Nanobody variants against a Lachnoanaerobaculum DUF1492 protein

The target is a DUF1492 domain-containing protein from Lachnoanaerobaculum.

Target sequence: MTAKEYLRQLKTLDCLIKAKELEKERLISLAEKVSVSLSEKVQGGSGGGAENAIVDSVDLEKEITADIKKLVELLEEARGFINKLDNERYKAVLSMRYISDMTFETIADTMHYSLGTIHNLHARGLKEFDKVFSEKK

Starting nanobody, numbered sequentially along the chain: QVQLVESGGGLVQAGGSLRLSCAASGFTSSNRYMAWFRRAPGKEREFVAAIILSSSDSFYTDSVKGRFTISRDHAKNTVSLQMNSLRPEDTAVYYCATDVGGLIYDYWGQGTRVTVSA

A model of the two together, with the target as the first chain:
Amino acid sequence: MTAKEYLRQLKTLDCLIKAKELEKERLISLAEKVSVSLSEKVQGGSGGGAENAIVDSVDLEKEITADIKKLVELLEEARGFINKLDNERYKAVLSMRYISDMTFETIADTMHYSLGTIHNLHARGLKEFDKVFSEKK
Amino acid sequence: QVQLVESGGGLVQAGGSLRLSCAASGFTSSNRYMAWFRRAPGKEREFVAAIILSSSDSFYTDSVKGRFTISRDHAKNTVSLQMNSLRPEDTAVYYCATDVGGLIYDYWGQGTRVTVSA
Repeated sequence: MTAKEYLRQLKTLDCLIKAKELEKERLISLAEKVSVSLSEKVQGGSGGGAENAIVDSVDLEKEITADIKKLVELLEEARGFINKLDNERYKAVLSMRYISDMTFETIADTMHYSLGTIHNLHARGLKEFDKVFSEKK
Repeated sequence: QVQLVESGGGLVQAGGSLRLSCAASGFTSSNRYMAWFRRAPGKEREFVAAIILSSSDSFYTDSVKGRFTISRDHAKNTVSLQMNSLRPEDTAVYYCATDVGGLIYDYWGQGTRVTVSA
């Protein structure tokens, strides 16, 4: 696994958690609509639909909890590797890019460097990260 | 915007207890967890404990398991760290931190100092 692939897991896992949180909200809303229909004696109402949505939402909450734990653990591990780098500019660029999820343009503005300089620091920073990451597996 | 204020630090003898509090404001449904970190003089900041806001599940670094308990008081909108059986190596500035929904980064408080004397 490359340094870049490793660091991208943070964003990938964050996006996965967001997607699961949205699905949980949808399932809860569905369960509420079915329950209202049943209380109003509507034709074709089904208690099975509300019960299935509730069960699915509980299972999804367990997945979300596990994924948040993985994200926090991965975040702390990634910070540890970044902090072992010798170059403070590499630390700053990698932290802003992968921990703070900033665009290269925003990083360049924040550090008062050109976009080309930030891309260069990023490439060099990843090479140094890969050495630390490969040695400490 | 999230704001975090730590309190409850102080001087305590080894074997004693302290309860740290983190008053939080500006939380939304997008905030996922709160964590306590600590920084001893001359050392890097290290993870201590976290609580997942949606489920109240908690987890701890090994050196504090069984001695520290993280908990949430929803009525007061605070997260607490009960620290028991304190040791001199627990001496540090303690910070609370949280994520901001949709982004992978932490907001941090200013810290509260804990000193454990032998």

All structures, and all effects of a replacement on binding, are computed rather than measured.

Variant 1. R32K in CDR1 and Y105T in CDR3 reduce predicted binding relative to the starting nanobody. Binder Arg32 originally forms salt bridges with target Asp14 and Glu21, while binder Tyr105 has no stable contact. The variant cannot be placed reliably. Lysine keeps the charge but may span the acids less well than arginine's broad guanidinium group, although either replacement could be responsible.

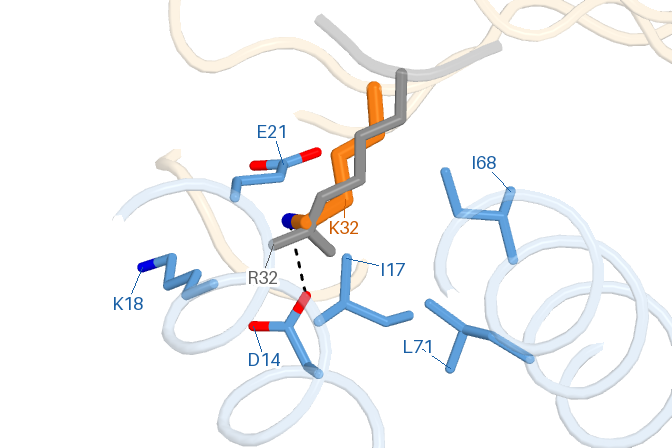
R32K near target Asp14 and Glu21, with the old side chain gray, the new one orange and target residues blue. Only one of the repeated predictions is pictured each time, with dashes for its possible hydrogen bonds; the text follows the consensus of the predictions, so the two can differ.

Variant 2. With I52Y, S55T and D57L in CDR2, plus Y105F, predicted binding is greatly reduced. In the starting design, binder Ile52, Ser55 and Asp57 converge on target Thr65, the serine through a hydrogen bond. Larger side chains may crowd this patch of helix, but the variant gives no trustworthy pose in which to check.

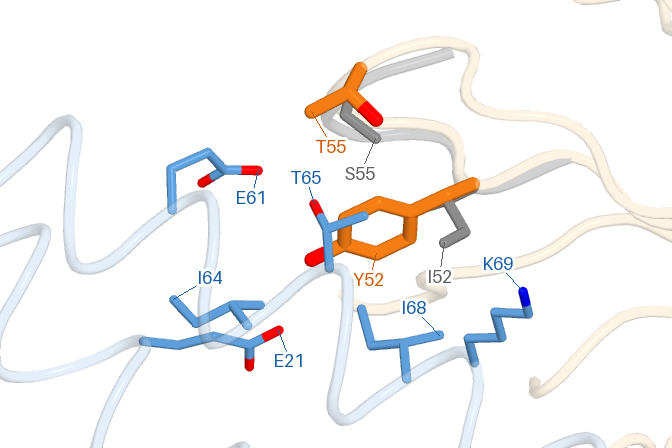
I52Y and S55T beside target Glu61, Thr65 and Ile68.

Variant 3. D57S alone sharply reduces predicted binding. Binder Asp57 rests against target Thr65, and shortening it leaves the nanobody without a convincing placement. The aspartate's reach or charge seems to matter, though this modest contact hardly explains so large a loss.

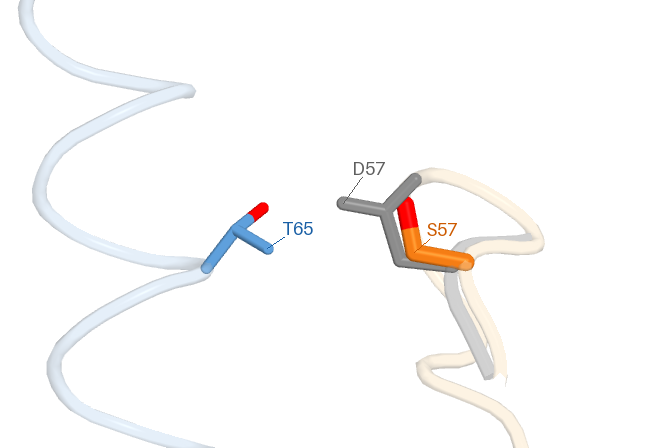
D57S next to target Thr65.

Variant 4. I52W joins the CDR3 replacements G102D, L103H and I104Y, and predicted binding is much reduced. Beforehand, binder Leu103 lies against target Asp101 and binder Gly102 grazes target Asp14. No dependable complex emerges afterwards. An aspartate near these acids could be repelled, and the new rings may be too bulky, but the effects cannot be separated.

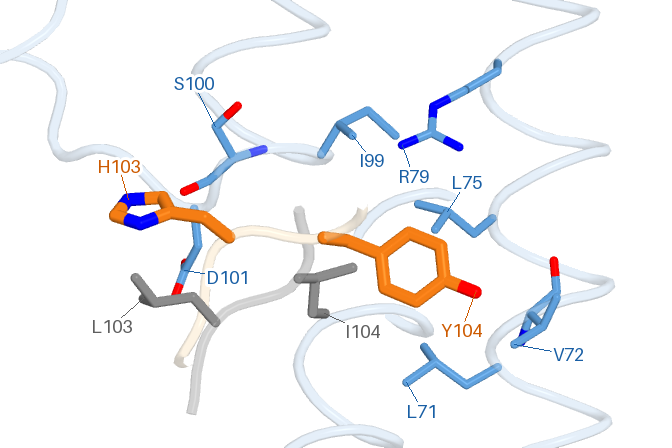
I104Y and L103H with target Leu75, Ile99, Ser100 and Asp101.

Variant 5. Combining I52V, L103P, I104G and Y105F improves the modelled interface. Binder Pro103 keeps leucine's contact with target Asp101 and also reaches Leu10 and Asp14. Binder Phe105 settles against target Val72 and Leu75, a hydrophobic surface suited to a phenyl ring. Binder Val52 still meets target Thr65 and Ile68, and Gly104 makes only glancing contact, while Arg32 loses its salt bridge to target Glu21. Proline and glycine may reshape CDR3 to fit, but none of the replacements is tested alone. All four pass into the working design.

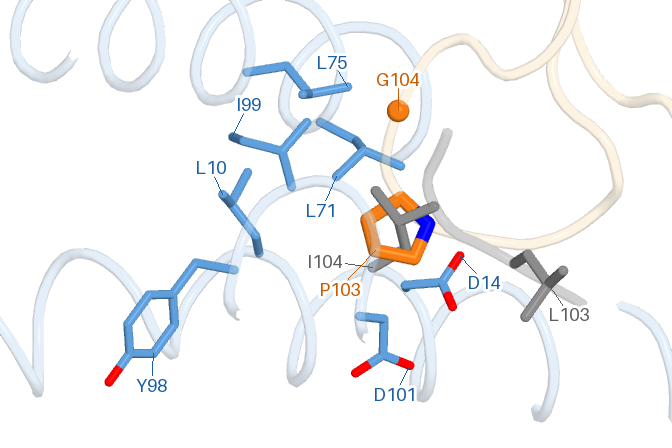
L103P and I104G among target Leu10, Asp14, Leu75, Ile99 and Asp101.

Variant 6. S54P and S55N in CDR2 leave predicted binding far below that of the working design. Binder Ser54 and Ser55 normally hydrogen-bond to target Glu61 and Thr65, respectively, and the variant has no reliable pose. Proline removes a hydroxyl and restricts the backbone, while asparagine moves the polar group outward, so either could disturb this pairing.

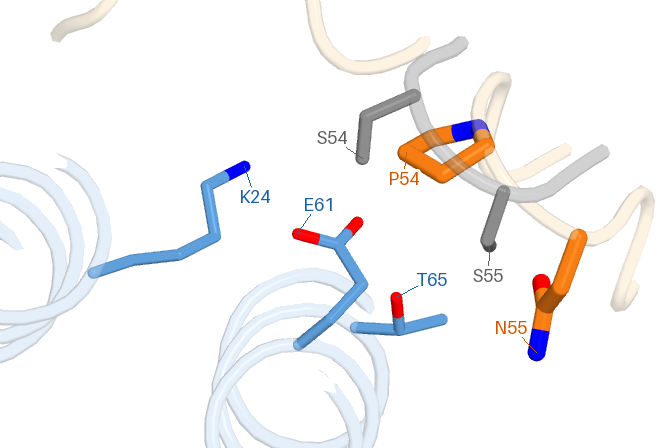
S54P and S55N facing target Lys24, Glu61 and Thr65.

Variant 7. Pairing Y33A with P103E greatly reduces predicted binding. Alanine removes the CDR1 ring that covers target Ile68 and Val72, and glutamate introduces negative charge where binder Pro103 meets target Asp14 and Asp101. Lost packing and repulsion are both plausible, though the variant's placement is too uncertain to show either.

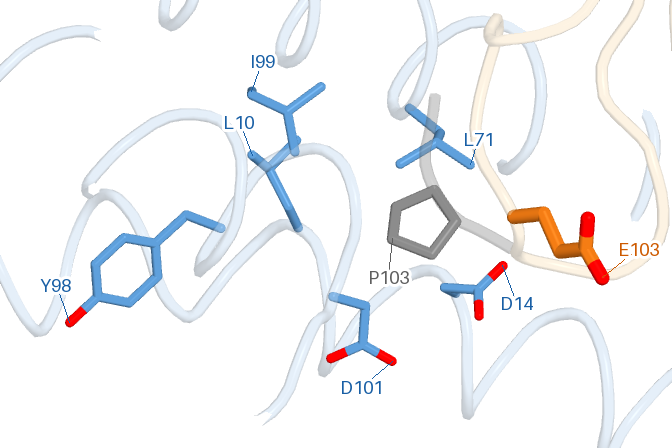
P103E near target Leu10, Asp14 and Asp101.

Variant 8. After N31T in CDR1 and D106S in CDR3, predicted binding is improved. Binder Asp106 has no lasting contact, whereas Ser106 hydrogen-bonds to the backbone of target Ser100. Binder Phe105 gains a hydrogen bond between its backbone and that of target Ile99, Pro103 reaches target Leu71, and a close approach of like charges between binder Arg45 and target Arg79 disappears. Binder position 31 stays out of steady contact, so the small, neutral serine is the likelier contributor, although it is not isolated. Both replacements are kept.

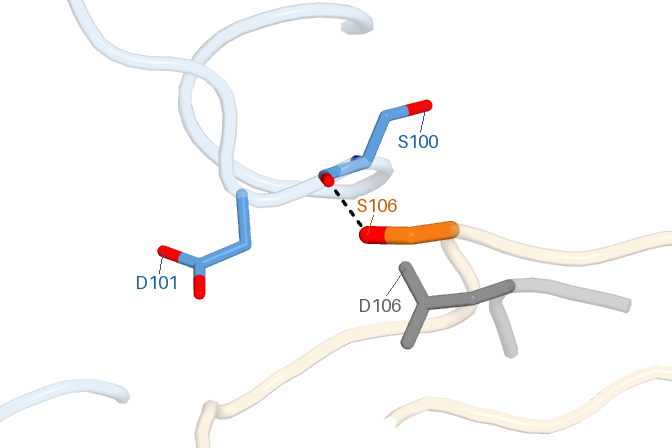
D106S alongside target Ser100 and Asp101.

Variant 9. R32H with F59Q reduces predicted binding severely. Histidine is shorter than arginine and mostly uncharged, making it a poor substitute in the salt bridge to target Asp14. Glutamine gives up the CDR2 aromatic ring that lies on target Lys69 and Val72. Either loss might explain why no credible complex is found.

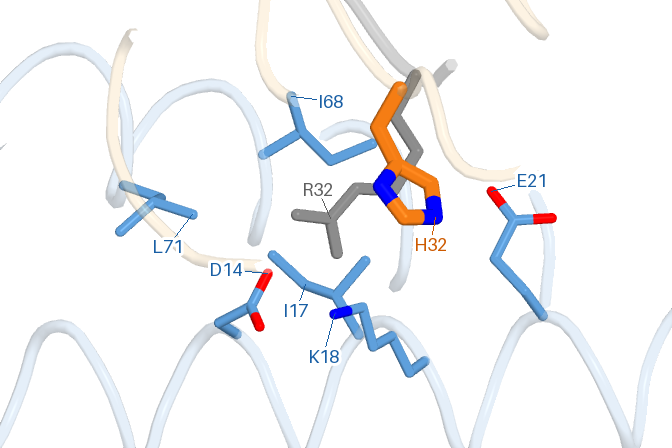
R32H with target Asp14, Ile17 and Glu21.

Variant 10. When R32D and G104R are introduced, predicted binding falls steeply. The first sets an acid where the binder pairs with target Asp14 and leans on Glu21. The second puts a long, charged side chain where glycine just brushes hydrophobic target Leu75 and Ile99. Both look chemically mismatched, but there is no secure pose to confirm it.

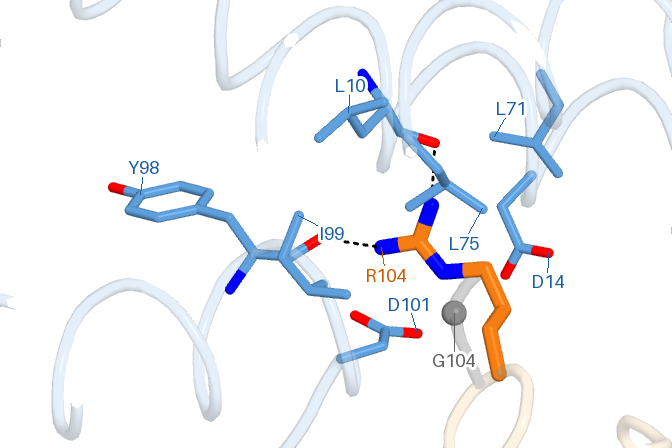
G104R near target Leu71, Leu75 and Ile99.

Variant 11. The single CDR3 replacement V100G improves predicted binding. Neither valine nor glycine contacts the target steadily here, and binder Pro103 even loses its packing against target Leu71, so the contacts do not explain the gain. Glycine may let the loop adopt its bound shape with less strain. Gly100 becomes part of the working design.

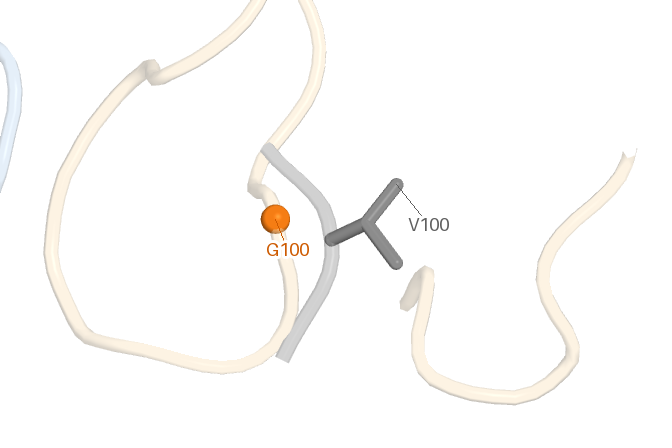
V100G in the binder, with no target residue near enough to be drawn.

Variant 12. With G102S, the modelled interface deteriorates markedly. Like glycine, serine only skims target Asp14 and Lys18, but packing is lost elsewhere: binder Tyr33 leaves target Leu71, Pro103 leaves target Leu10, and Phe105 leaves target Leu75. Binder Arg45 also brings its charge near target Arg79 again. These scattered changes suggest that even a small side chain here shifts how the nanobody sits.

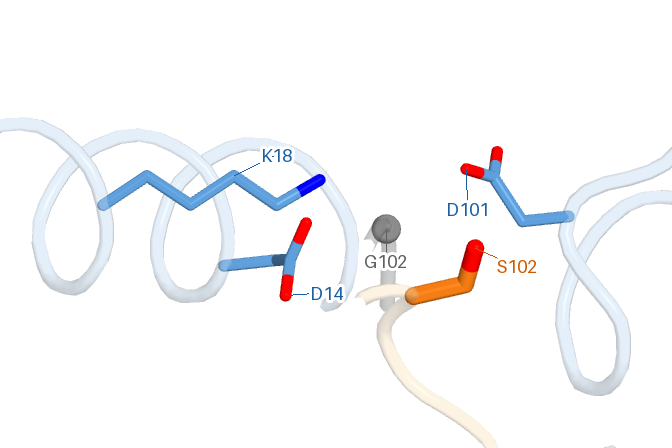
G102S beside target Asp14, Lys18 and Asp101.

Variant 13. P103N by itself strongly reduces predicted binding. Asparagine retains the contacts with target Asp14 and Asp101 but not with Leu10, and the backbone of binder Gly101 loses its hydrogen bond to target Lys18. Proline's ring probably supplies both a nonpolar surface and a constraint that orients the neighbouring backbone.

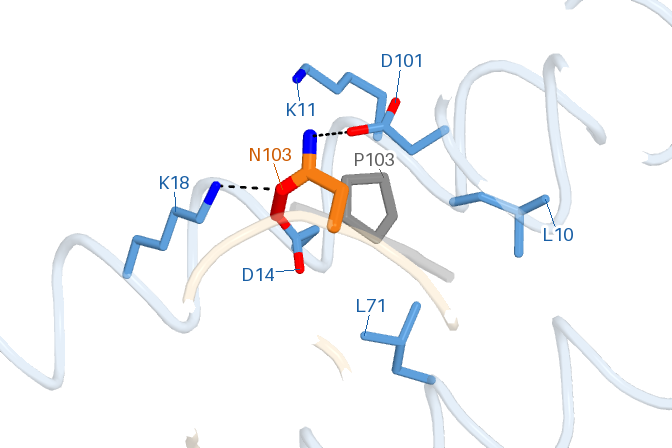
P103N among target Leu10, Asp14, Lys18 and Asp101.

Variant 14. Y33M, S54K, P103N and S106K together make the modelled interface deteriorate greatly. Binder Met33 lacks tyrosine's contact with target Leu71, and Lys106 loses the hydrogen bond to target Ser100. Binder Lys54 trades a hydrogen bond with target Glu61 for a salt bridge with Glu25, while Asp57 replaces Ser55 as the hydrogen-bond partner of target Thr65. Binder Asn103 keeps proline's contacts this time and adds a backbone hydrogen bond to target Asp101. The new polar contacts apparently fail to compensate for what is displaced.

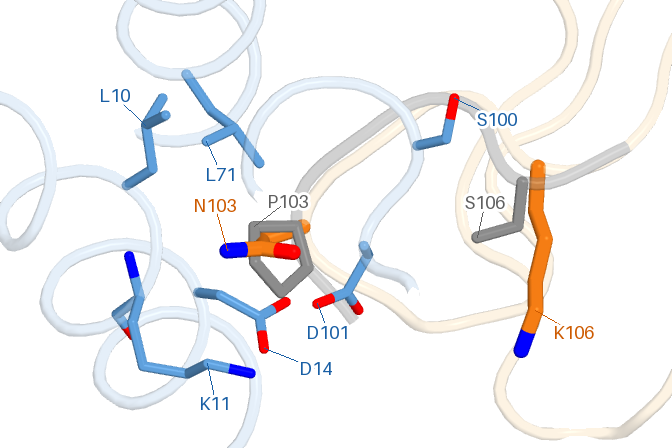
P103N and S106K with target Leu10, Asp14, Ser100 and Asp101.

Variant 15. For Y33L, S55M, G101A and S106N, predicted binding is greatly reduced. Binder Leu33 scarcely reaches target Ile68 and Val72. Met55 and Asn106 lose the serines' hydrogen bonds to target Thr65 and Ser100, and binder Ser54 loses its bond to target Glu61. Binder Ala101 preserves the backbone bond to target Lys18, which hints that the damage lies mainly with the other replacements.

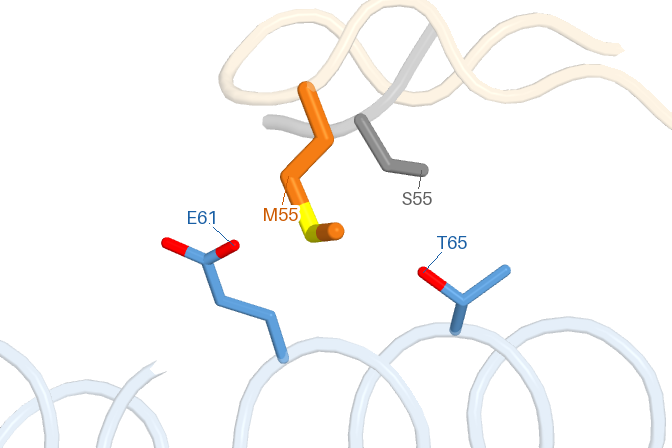
S55M next to target Glu61 and Thr65.

Variant 16. The set Y33P, S55N, S56D and P103L brings a large drop in predicted binding. It removes the binder's aromatic cover over target Ile68, Leu71 and Val72, the hydroxyl bonded to target Thr65, and the CDR3 proline. It also adds an acid at a position with no regular contact. Without a reliable pose, the loss cannot be assigned to any one change.

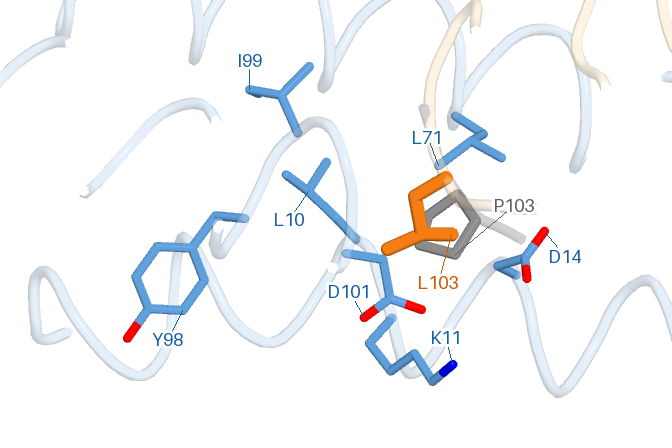
P103L near target Leu10, Asp14, Ile99 and Asp101.

Variant 17. Y33V and G101Y leave predicted binding essentially unchanged. Binder Val33 holds target Ile68 but not Leu71 or Val72, and Tyr101 loses glycine's backbone bond to target Lys18. Binder Pro103 shifts from target Asp101 to Ile99, Phe105 loses its backbone bond to that isoleucine, and Arg32 gains contact with target Ile17. The new packing may balance the losses. Neither replacement is carried forward.

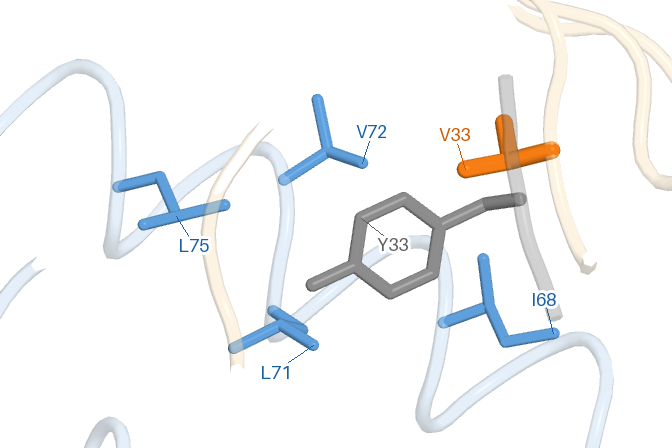
Y33V facing target Ile68, Leu71, Val72 and Leu75.

Variant 18. On its own, G101Y reduces predicted binding. The bond to target Lys18 is again lost, as is the one from binder Ser106 to target Ser100, and the backbone bond with target Ile99 moves from binder Phe105 to Gly104. Comparison with variant 17 suggests that the smaller Val33 helps the binder accommodate Tyr101, so the preferred size at one position may depend on the other.

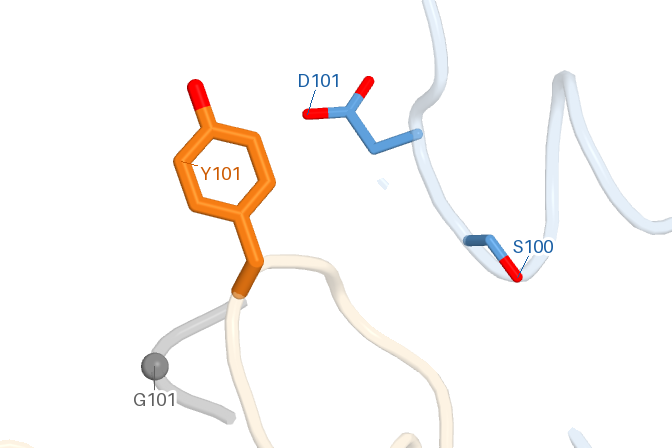
G101Y beside target Ser100 and Asp101.

The best design is variant 11, whose predicted binding is greatly improved over the start and whose interface is modelled with confidence. It carries N31T, I52V, V100G, L103P, I104G, Y105F and D106S.

Final sequence: QVQLVESGGGLVQAGGSLRLSCAASGFTSSTRYMAWFRRAPGKEREFVAAIVLSSSDSFYTDSVKGRFTISRDHAKNTVSLQMNSLRPEDTAVYYCATDGGGPGFSYWGQGTRVTVSA

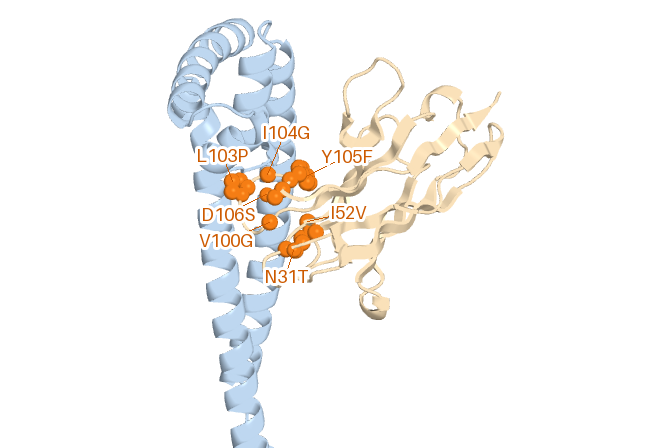
The final complex, with the target pale blue, the binder pale orange and side chains that differ from the start as orange spheres.

For this target, the predictions favor hydrophobic cover along the helix bearing Ile68, Leu71, Val72 and Leu75. Binder Tyr33, Val52, Phe59 and Phe105 provide it, with framework Phe37 and Phe47 resting against target Glu76. Tyrosine has the broadest packing of the residues seen at binder position 33, although valine is tolerated alongside Tyr101.

Around that surface, the models favor specific polar partners: binder Arg32 for target Asp14, and small hydroxyl side chains at binder positions 54, 55 and 106 for target Glu61, Thr65 and the Ser100 backbone. Binder Asp57 is best retained, since serine alone is very costly there. In CDR3, shape appears as important as side-chain chemistry. The favored loop has glycines at 100, 101, 102 and 104 around Pro103, which meets target Leu10, Asp14 and Asp101, while the loop's backbone bonds to target Lys18 and Ile99.

The predictions argue directly against G102S, P103N and G101Y as single replacements. Less directly, because these come only in combinations, they discourage replacing binder Arg32, placing acids opposite target Asp14 and Asp101, and enlarging the binder's hydrogen-bonding serines.